Interviewer: How does a small helical binder grip a surface where greasy side chains sit among acids and lysines? That is the problem on this exosome protein from unclassified Euryarchaeota.

The target sequence is: MNKIFSILHARAYSHATEDLDKVKMAVLSTVGEADFNVTSGEGHHGNPIEIVEVAVDKEDDIIRFFERFDKKDIEALKGTLNARVDDGCNLFVKVDKQSAFKGIIKLGTGDDVISVRVKVRVFPAKPELAQSAADAFLTQLIRKKD

The starting 67-residue minibinder is: MSEKAKKIEERKQELRKEIRKVYKEIRELHESGKNSEDEDEIMKGFKELVKELEKLNDELQKLKKQE

The predicted pose of the binder on its target:
Amino acid sequence: MNKIFSILHARAYSHATEDLDKVKMAVLSTVGEADFNVTSGEGHHGNPIEIVEVAVDKEDDIIRFFERFDKKDIEALKGTLNARVDDGCNLFVKVDKQSAFKGIIKLGTGDDVISVRVKVRVFPAKPELAQSAADAFLTQLIRKKD
Amino acid sequence: MSEKAKKIEERKQELRKEIRKVYKEIRELHESGKNSEDEDEIMKGFKELVKELEKLNDELQKLKKQE
Repeated sequence: MNKIFSILHARAYSHATEDLDKVKMAVLSTVGEADFNVTSGEGHHGNPIEIVEVAVDKEDDIIRFFERFDKKDIEALKGTLNARVDDGCNLFVKVDKQSAFKGIIKLGTGDDVISVRVKVRVFPAKPELAQSAADAFLTQLIRKKD
Repeated sequence: MSEKAKKIEERKQELRKEIRKVYKEIRELHESGKNSEDEDEIMKGFKELVKELEKLNDELQKLKKQE
């Protein structure tokens, strides 16, 4: 009824040794959006990188992002919400970049990830309310997967 | 929005539909366990579709600046 997510931003790095189009495919697989914004930058050691970014502003598409994870990953996400929600009510999720290229959406760790930031819409904008809203959403998603 | 911008948006929707088919093809290739040689062909098609989408986005941005 009321929207719980206002916008999703996804970002992935494409290093000089990577195929940029495969990184774009990984991002598409993750969030279902192909309107990429690509900028150039430098990595940690000065190596050239490309930065692939998209934004998703339709809530149904943001919900579909969460639906792409299997049940175990949604449970893990729910169990770690306190570490993933910041003071700005942003929910952070890392997706394994290599699996995403193959169409398999899994929680990722480290640097070889697609970084996803989802704004949780709560009033007032307090992180504890954002955590509660996200928890309720993920609980319903887990039940839907049973 | 202008008639030209409407036609661009219609073509973008067609391209998005085609691009989503490519995503489904990559997933099906992985699930079947088949050789990655078909992956290269799928990625060539993806690259062409994304290039056209980026070109249309540039055209649409230019139209918005003029208005």

Designer: It lays two helices across the site, covering target Met25, Leu28 and Phe36 with nonpolar side chains and pairing charges with target Asp21, Lys22, Lys24 and Asp35. Every structure and binding verdict here comes from computation, not experiment.

Interviewer: Take the binder mutant Gln13→Lys + His30→Tyr + Val50→Thr. Gln13 has no lasting target contact, His30 rests against target Lys102, and Val50 against target Phe36.

Designer: The predicted effect is strongly positive, and this becomes the current lead. Tyr30 meets target Phe101, Thr50 keeps Phe36, and Lys13 makes no stable contact. Binder Tyr23 also gains a hydrogen bond to target Ser29. The new aromatic pairing may contribute, but no single substitution can take the credit.

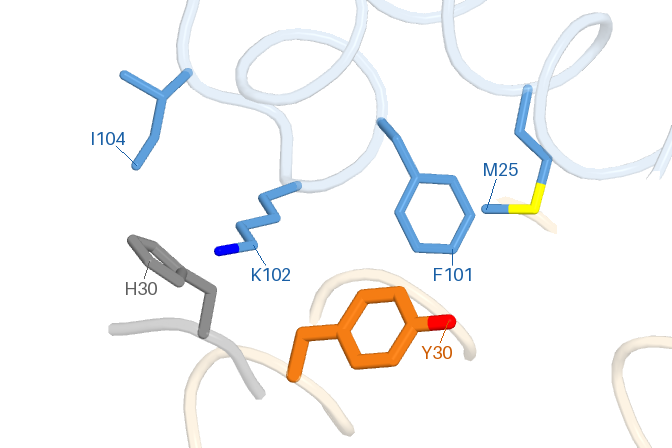
His30→Tyr near target Met25, Phe101 and Lys102, with the old side chain gray, the new one orange and target residues blue. These views use one predicted model apiece and draw its polar contacts as dashes; the text counts only contacts that most of the models share.

Interviewer: Glu54, on the binder's second helix, forms a salt bridge with target Lys24. What about Glu54→Asp?

Designer: That is expected to hurt, so the lead stays. Asp54 only grazes Lys24, and binder Thr50 loses target Phe36. The charge is unchanged, but a side chain one carbon shorter probably lacks the reach.

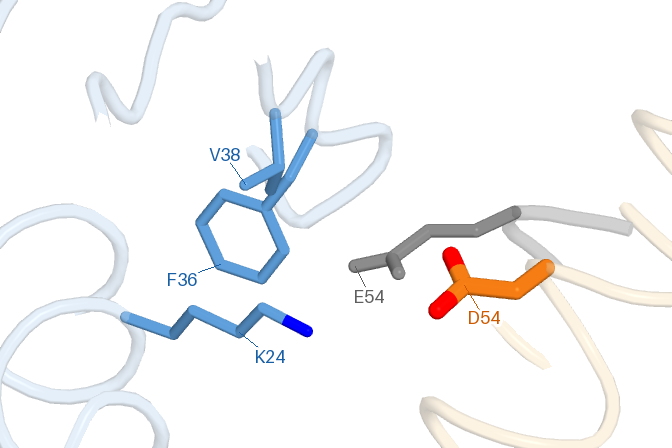
Glu54→Asp with target Lys24, Phe36 and Val38.

Interviewer: And Ile19→Tyr + Phe46→Ile + Lys47→Asn? Ile19 touches target Ala34, Phe46 lies across target Asp21, Lys24 and Met25, and Lys47 meets Asp21.

Designer: It is predicted to be very damaging, and the binder cannot be placed reliably. Losing the broad ring at 46 or adding bulk at 19 could spoil the fit, but there are no dependable contacts to check.

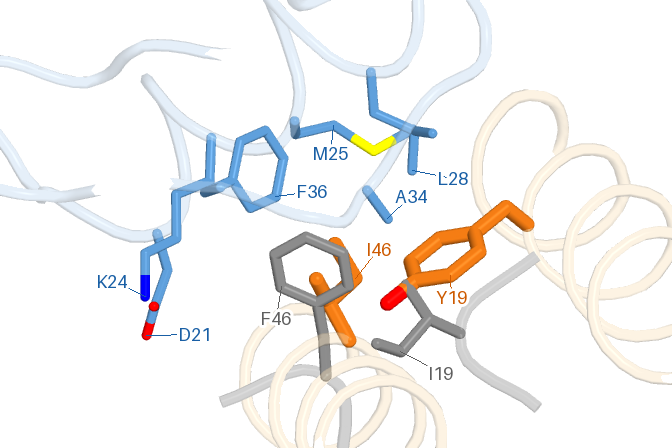
Phe46→Ile and Ile19→Tyr with target Asp21, Lys24, Met25, Leu28, Ala34 and Phe36.

Interviewer: In Leu53→Ala + Glu54→Gln, the leucine brushes target Ala34 and Asp35, while the glutamate pairs with target Lys24.

Designer: The predicted effect is negative. Ala53 falls out of contact, and Gln54 hydrogen-bonds to the backbone of target Val38. That neutral bond may be a poor trade for a salt bridge, though the smaller residue at 53 could also matter.

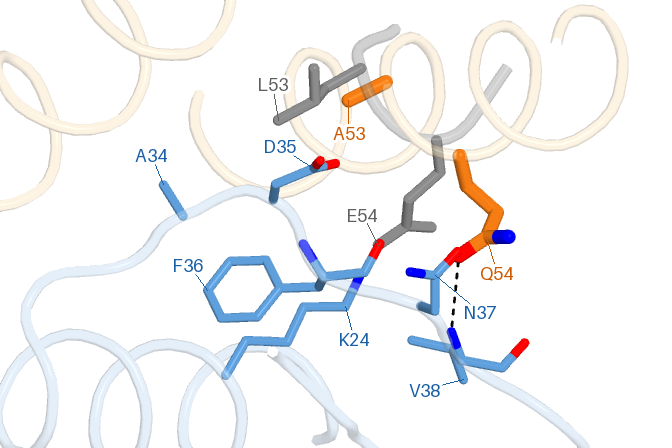
Leu53→Ala and Glu54→Gln with target Lys24, Ala34, Asp35, Phe36 and Val38.

Interviewer: Arg27, on the binder's first helix, lies against target Gly103. How does Arg27→Lys fare?

Designer: It is expected to hurt. Lys27 holds no lasting contact. Glycine leaves its backbone exposed, and arginine's longer side chain with its flat tip probably covers that better.

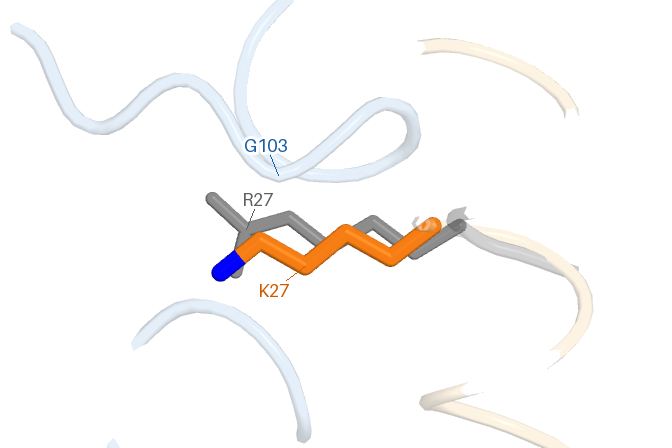
Arg27→Lys beside target Gly103.

Interviewer: What about Arg27→Ser + Thr50→Tyr, changing the residues against target Gly103 and Phe36, respectively?

Designer: The predicted effect is strongly negative, and the binding arrangement becomes uncertain. Serine is probably too short to reach Gly103, and tyrosine may crowd the space by Phe36. Either could be responsible.

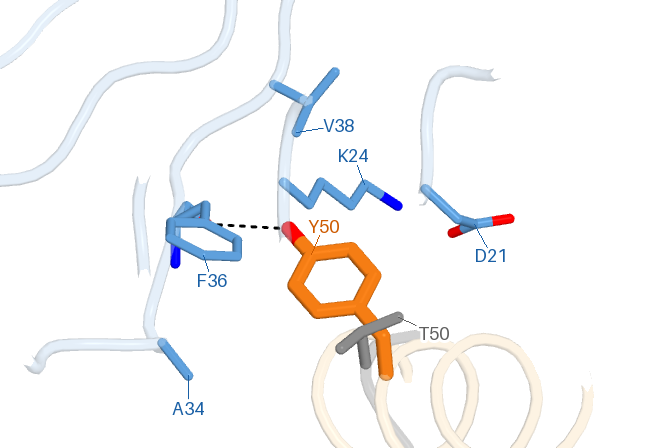
Thr50→Tyr with target Asp21, Lys24, Ala34, Phe36 and Val38.

Interviewer: Consider Leu53→Phe, where the leucine just skims target Ala34 and Asp35.

Designer: It is predicted to be tolerated, with no real change, so the lead stands. Phe53 settles against target Ala34, Asp35 and Phe36, while binder Tyr23 loses its hydrogen bond to target Ser29. There seems to be room for a ring, but the added contact brings no net gain.

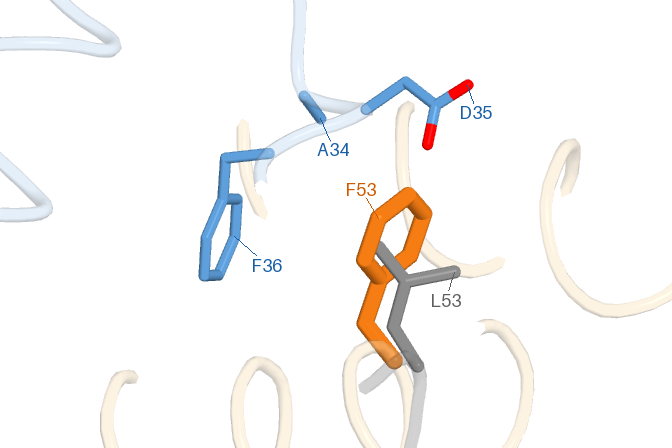
Leu53→Phe with target Ala34, Asp35 and Phe36.

Interviewer: What does Phe46→Glu do? The ring covers target Asp21, Lys24 and Met25.

Designer: This substitution alone is expected to hurt badly, and no trustworthy complex emerges. Although target Lys24 offers an opposite charge, glutamate probably pays for shedding water beside Met25 and may repel Asp21.

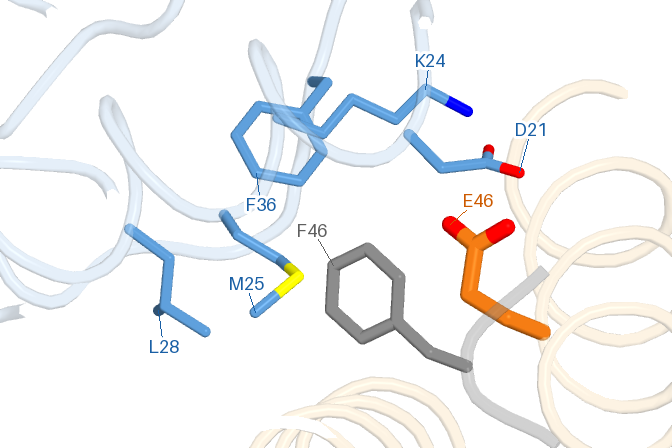
Phe46→Glu with target Asp21, Lys24, Met25, Leu28 and Phe36.

Interviewer: Binder Met43 sits against target Asp21 and Met25. And if we make it Met43→Phe?

Designer: The predicted effect is neutral, and the lead keeps methionine. Phe43 contacts target Lys22, Met25 and Phe101. Either large nonpolar side chain appears able to fill this space.

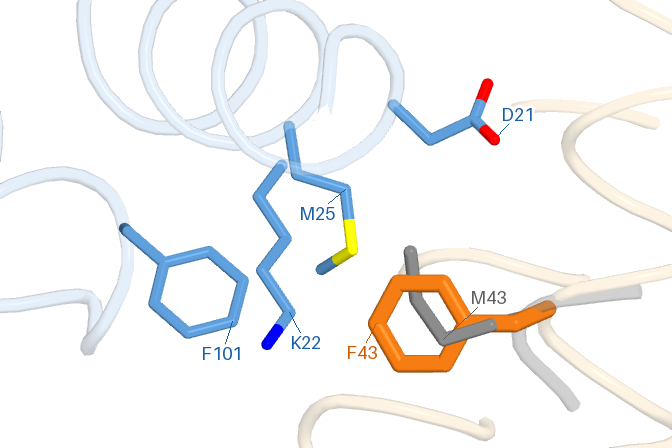
Met43→Phe with target Asp21, Lys22, Met25 and Phe101.

Interviewer: Take Arg20→His + Ile26→Tyr + Phe46→Lys. Arg20 grazes target Gly32 and Glu33, Ile26 touches target Met25, and Phe46 spans target Asp21, Lys24 and Met25.

Designer: That mutant is predicted to be severely damaging, with no credible placement. A charge at 46 is a natural suspect, given the glutamate result, but the other substitutions may share the blame.

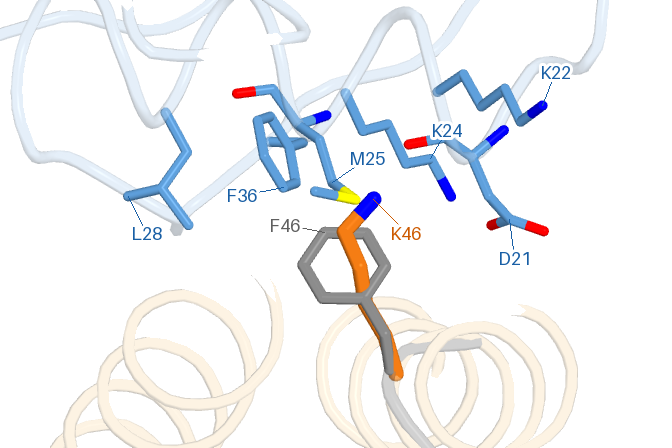
Phe46→Lys, laid onto the earlier design's pose, with target Asp21, Lys24, Met25, Leu28 and Phe36.

Interviewer: How about Phe46→Leu + Glu54→Gln? That changes the same ring and the binder's partner for target Lys24.

Designer: The predicted effect is large and negative. Leu46 retains only target Met25, and Gln54 turns to target Val38, touching it and hydrogen-bonding to its backbone. Leucine seems to cover too little surface, although the salt bridge disappears at the same time.

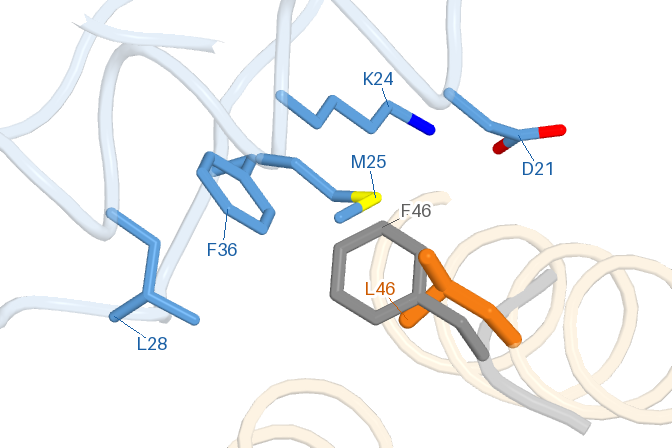
Phe46→Leu with target Asp21, Lys24, Met25, Leu28 and Phe36.

Interviewer: In the lead, Arg16 forms a salt bridge with target Glu33, and Thr50 touches target Phe36. What of Arg16→Asn + Thr50→Arg?

Designer: The pair is expected to hurt greatly, leaving the binder's position unresolved. Asparagine cannot make that salt bridge, and arginine at 50 may be too bulky or repel target Lys24.

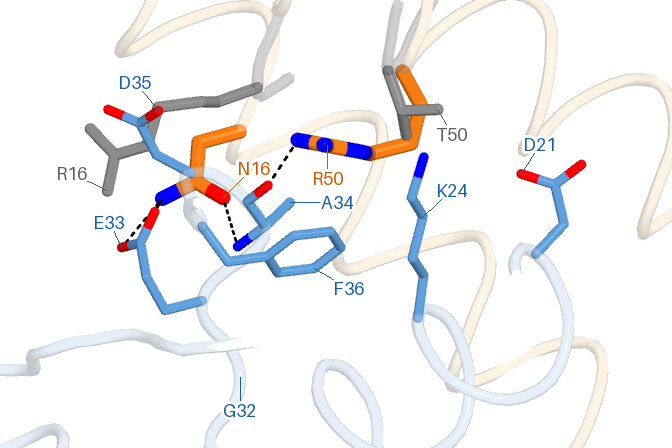
Thr50→Arg and Arg16→Asn with target Lys24, Glu33, Ala34, Asp35 and Phe36.

Interviewer: And Arg16→Leu + Val22→Gly? Arg16 pairs with target Glu33, while binder Val22 has no regular target contact.

Designer: This is predicted to be advantageous and becomes the current lead. Leu16 lightly touches target Ala34 and Asp35, and Gly22 just reaches target Met25. Binder Arg20 takes over the bridge to Glu33, while binder Ile26 and Tyr30 gain target Phe101 and Lys102, respectively. Removing valine may let the helix settle differently, but this mutant cannot separate the substitutions.

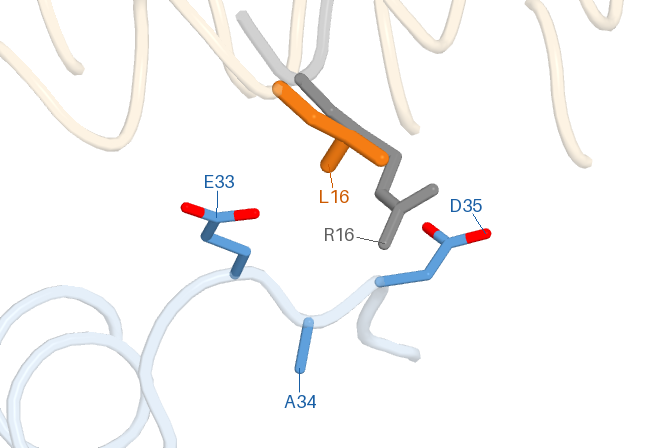
Arg16→Leu with target Glu33, Ala34 and Asp35.

Interviewer: From there, what does Leu16→Arg do, given the leucine's faint contact with target Ala34 and Asp35?

Designer: It is expected to help, and is carried forward with Gly22. Arg16 regains the salt bridge to target Glu33 and lies against Ala34, so a positive charge appears to suit this acidic loop. The new lead differs from the one before the leucine only by Val22→Gly, which isolates that substitution as beneficial. Glycine usually weakens helices, and its slight contact does not explain the gain.

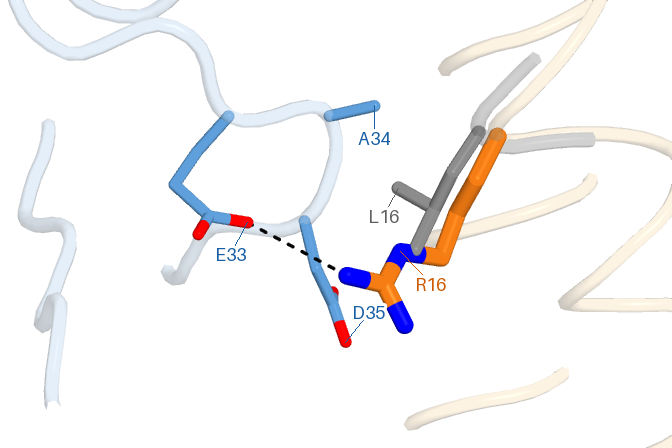
Leu16→Arg with target Glu33, Ala34 and Asp35.

Interviewer: Consider Lys12→Arg + Arg20→Met + Leu53→Met. Lys12 pairs with target Asp35, Arg20 bridges to target Glu33 and touches Ala34, and Leu53 now rests on target Asp35 and Phe36.

Designer: The predicted effect is sharply negative. Arg12 keeps its salt bridge, but Met20 moves to target Leu28, and Met53 holds only Asp35. The lost charge pair at Glu33 and the lost Phe36 contact are both plausible causes.

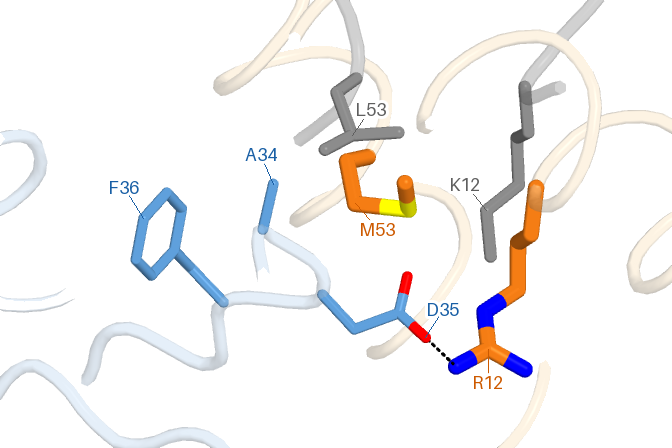
Leu53→Met and Lys12→Arg with target Ala34, Asp35 and Phe36.

Interviewer: What about Arg16→Lys + Met43→Val + Leu53→Met? On the target, Arg16 engages Glu33 and Ala34, Met43 now spans Asp21, Lys22, Met25 and Phe101, and Leu53 meets Asp35 and Phe36.

Designer: It is predicted to be highly damaging. Lys16 preserves the Glu33 bridge, but Val43 reaches only Met25, and Met53 merely brushes target Ala34 and Asp35. Thinner packing along the second helix probably costs the most, though no substitution is isolated.

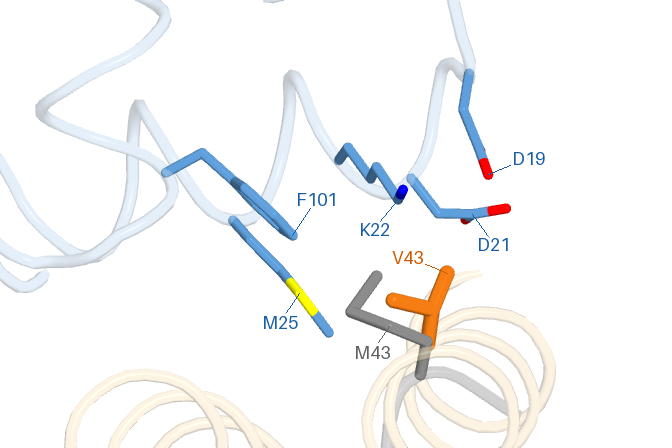
Met43→Val with target Asp21, Lys22, Met25 and Phe101.

Interviewer: Which design comes out best overall?

Designer: The one carrying Gln13→Lys + Val22→Gly + His30→Tyr + Val50→Thr. It is predicted to bind far better than the start, with a confidently modelled interface.

Its sequence is: MSEKAKKIEERKKELRKEIRKGYKEIRELYESGKNSEDEDEIMKGFKELTKELEKLNDELQKLKKQE

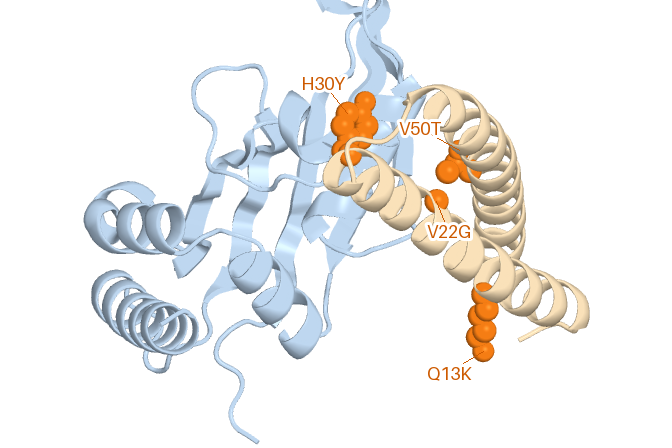
The final complex, with the target pale blue, the binder pale orange and side chains that differ from the start as orange spheres.

Interviewer: So what does this target want from a binder?

Designer: The predictions favor broad nonpolar cover around target Met25: phenylalanine at binder position 46, methionine or phenylalanine at 43, and Tyr23 and Ile26 from the first helix. The best design also sets Tyr30 against target Phe101 and has glycine at 22. Beside target Phe36, they favor a compact residue such as threonine at 50, and leucine or phenylalanine at 53.

Around that core, they favor charged side chains with enough reach: binder Glu54 for target Lys24, Arg16 and probably Arg20 for target Glu33, and Arg27 over target Gly103. Binder Lys12 and Glu39 pair with target Asp35 and Lys22, though their contributions are not isolated. The predictions argue against an acid at 46 and shorter side chains at 27 or 54. Less certainly, because those substitutions come in combinations, they discourage other replacements at 46, bulk at 50, a small residue at 43 and methionine at 53.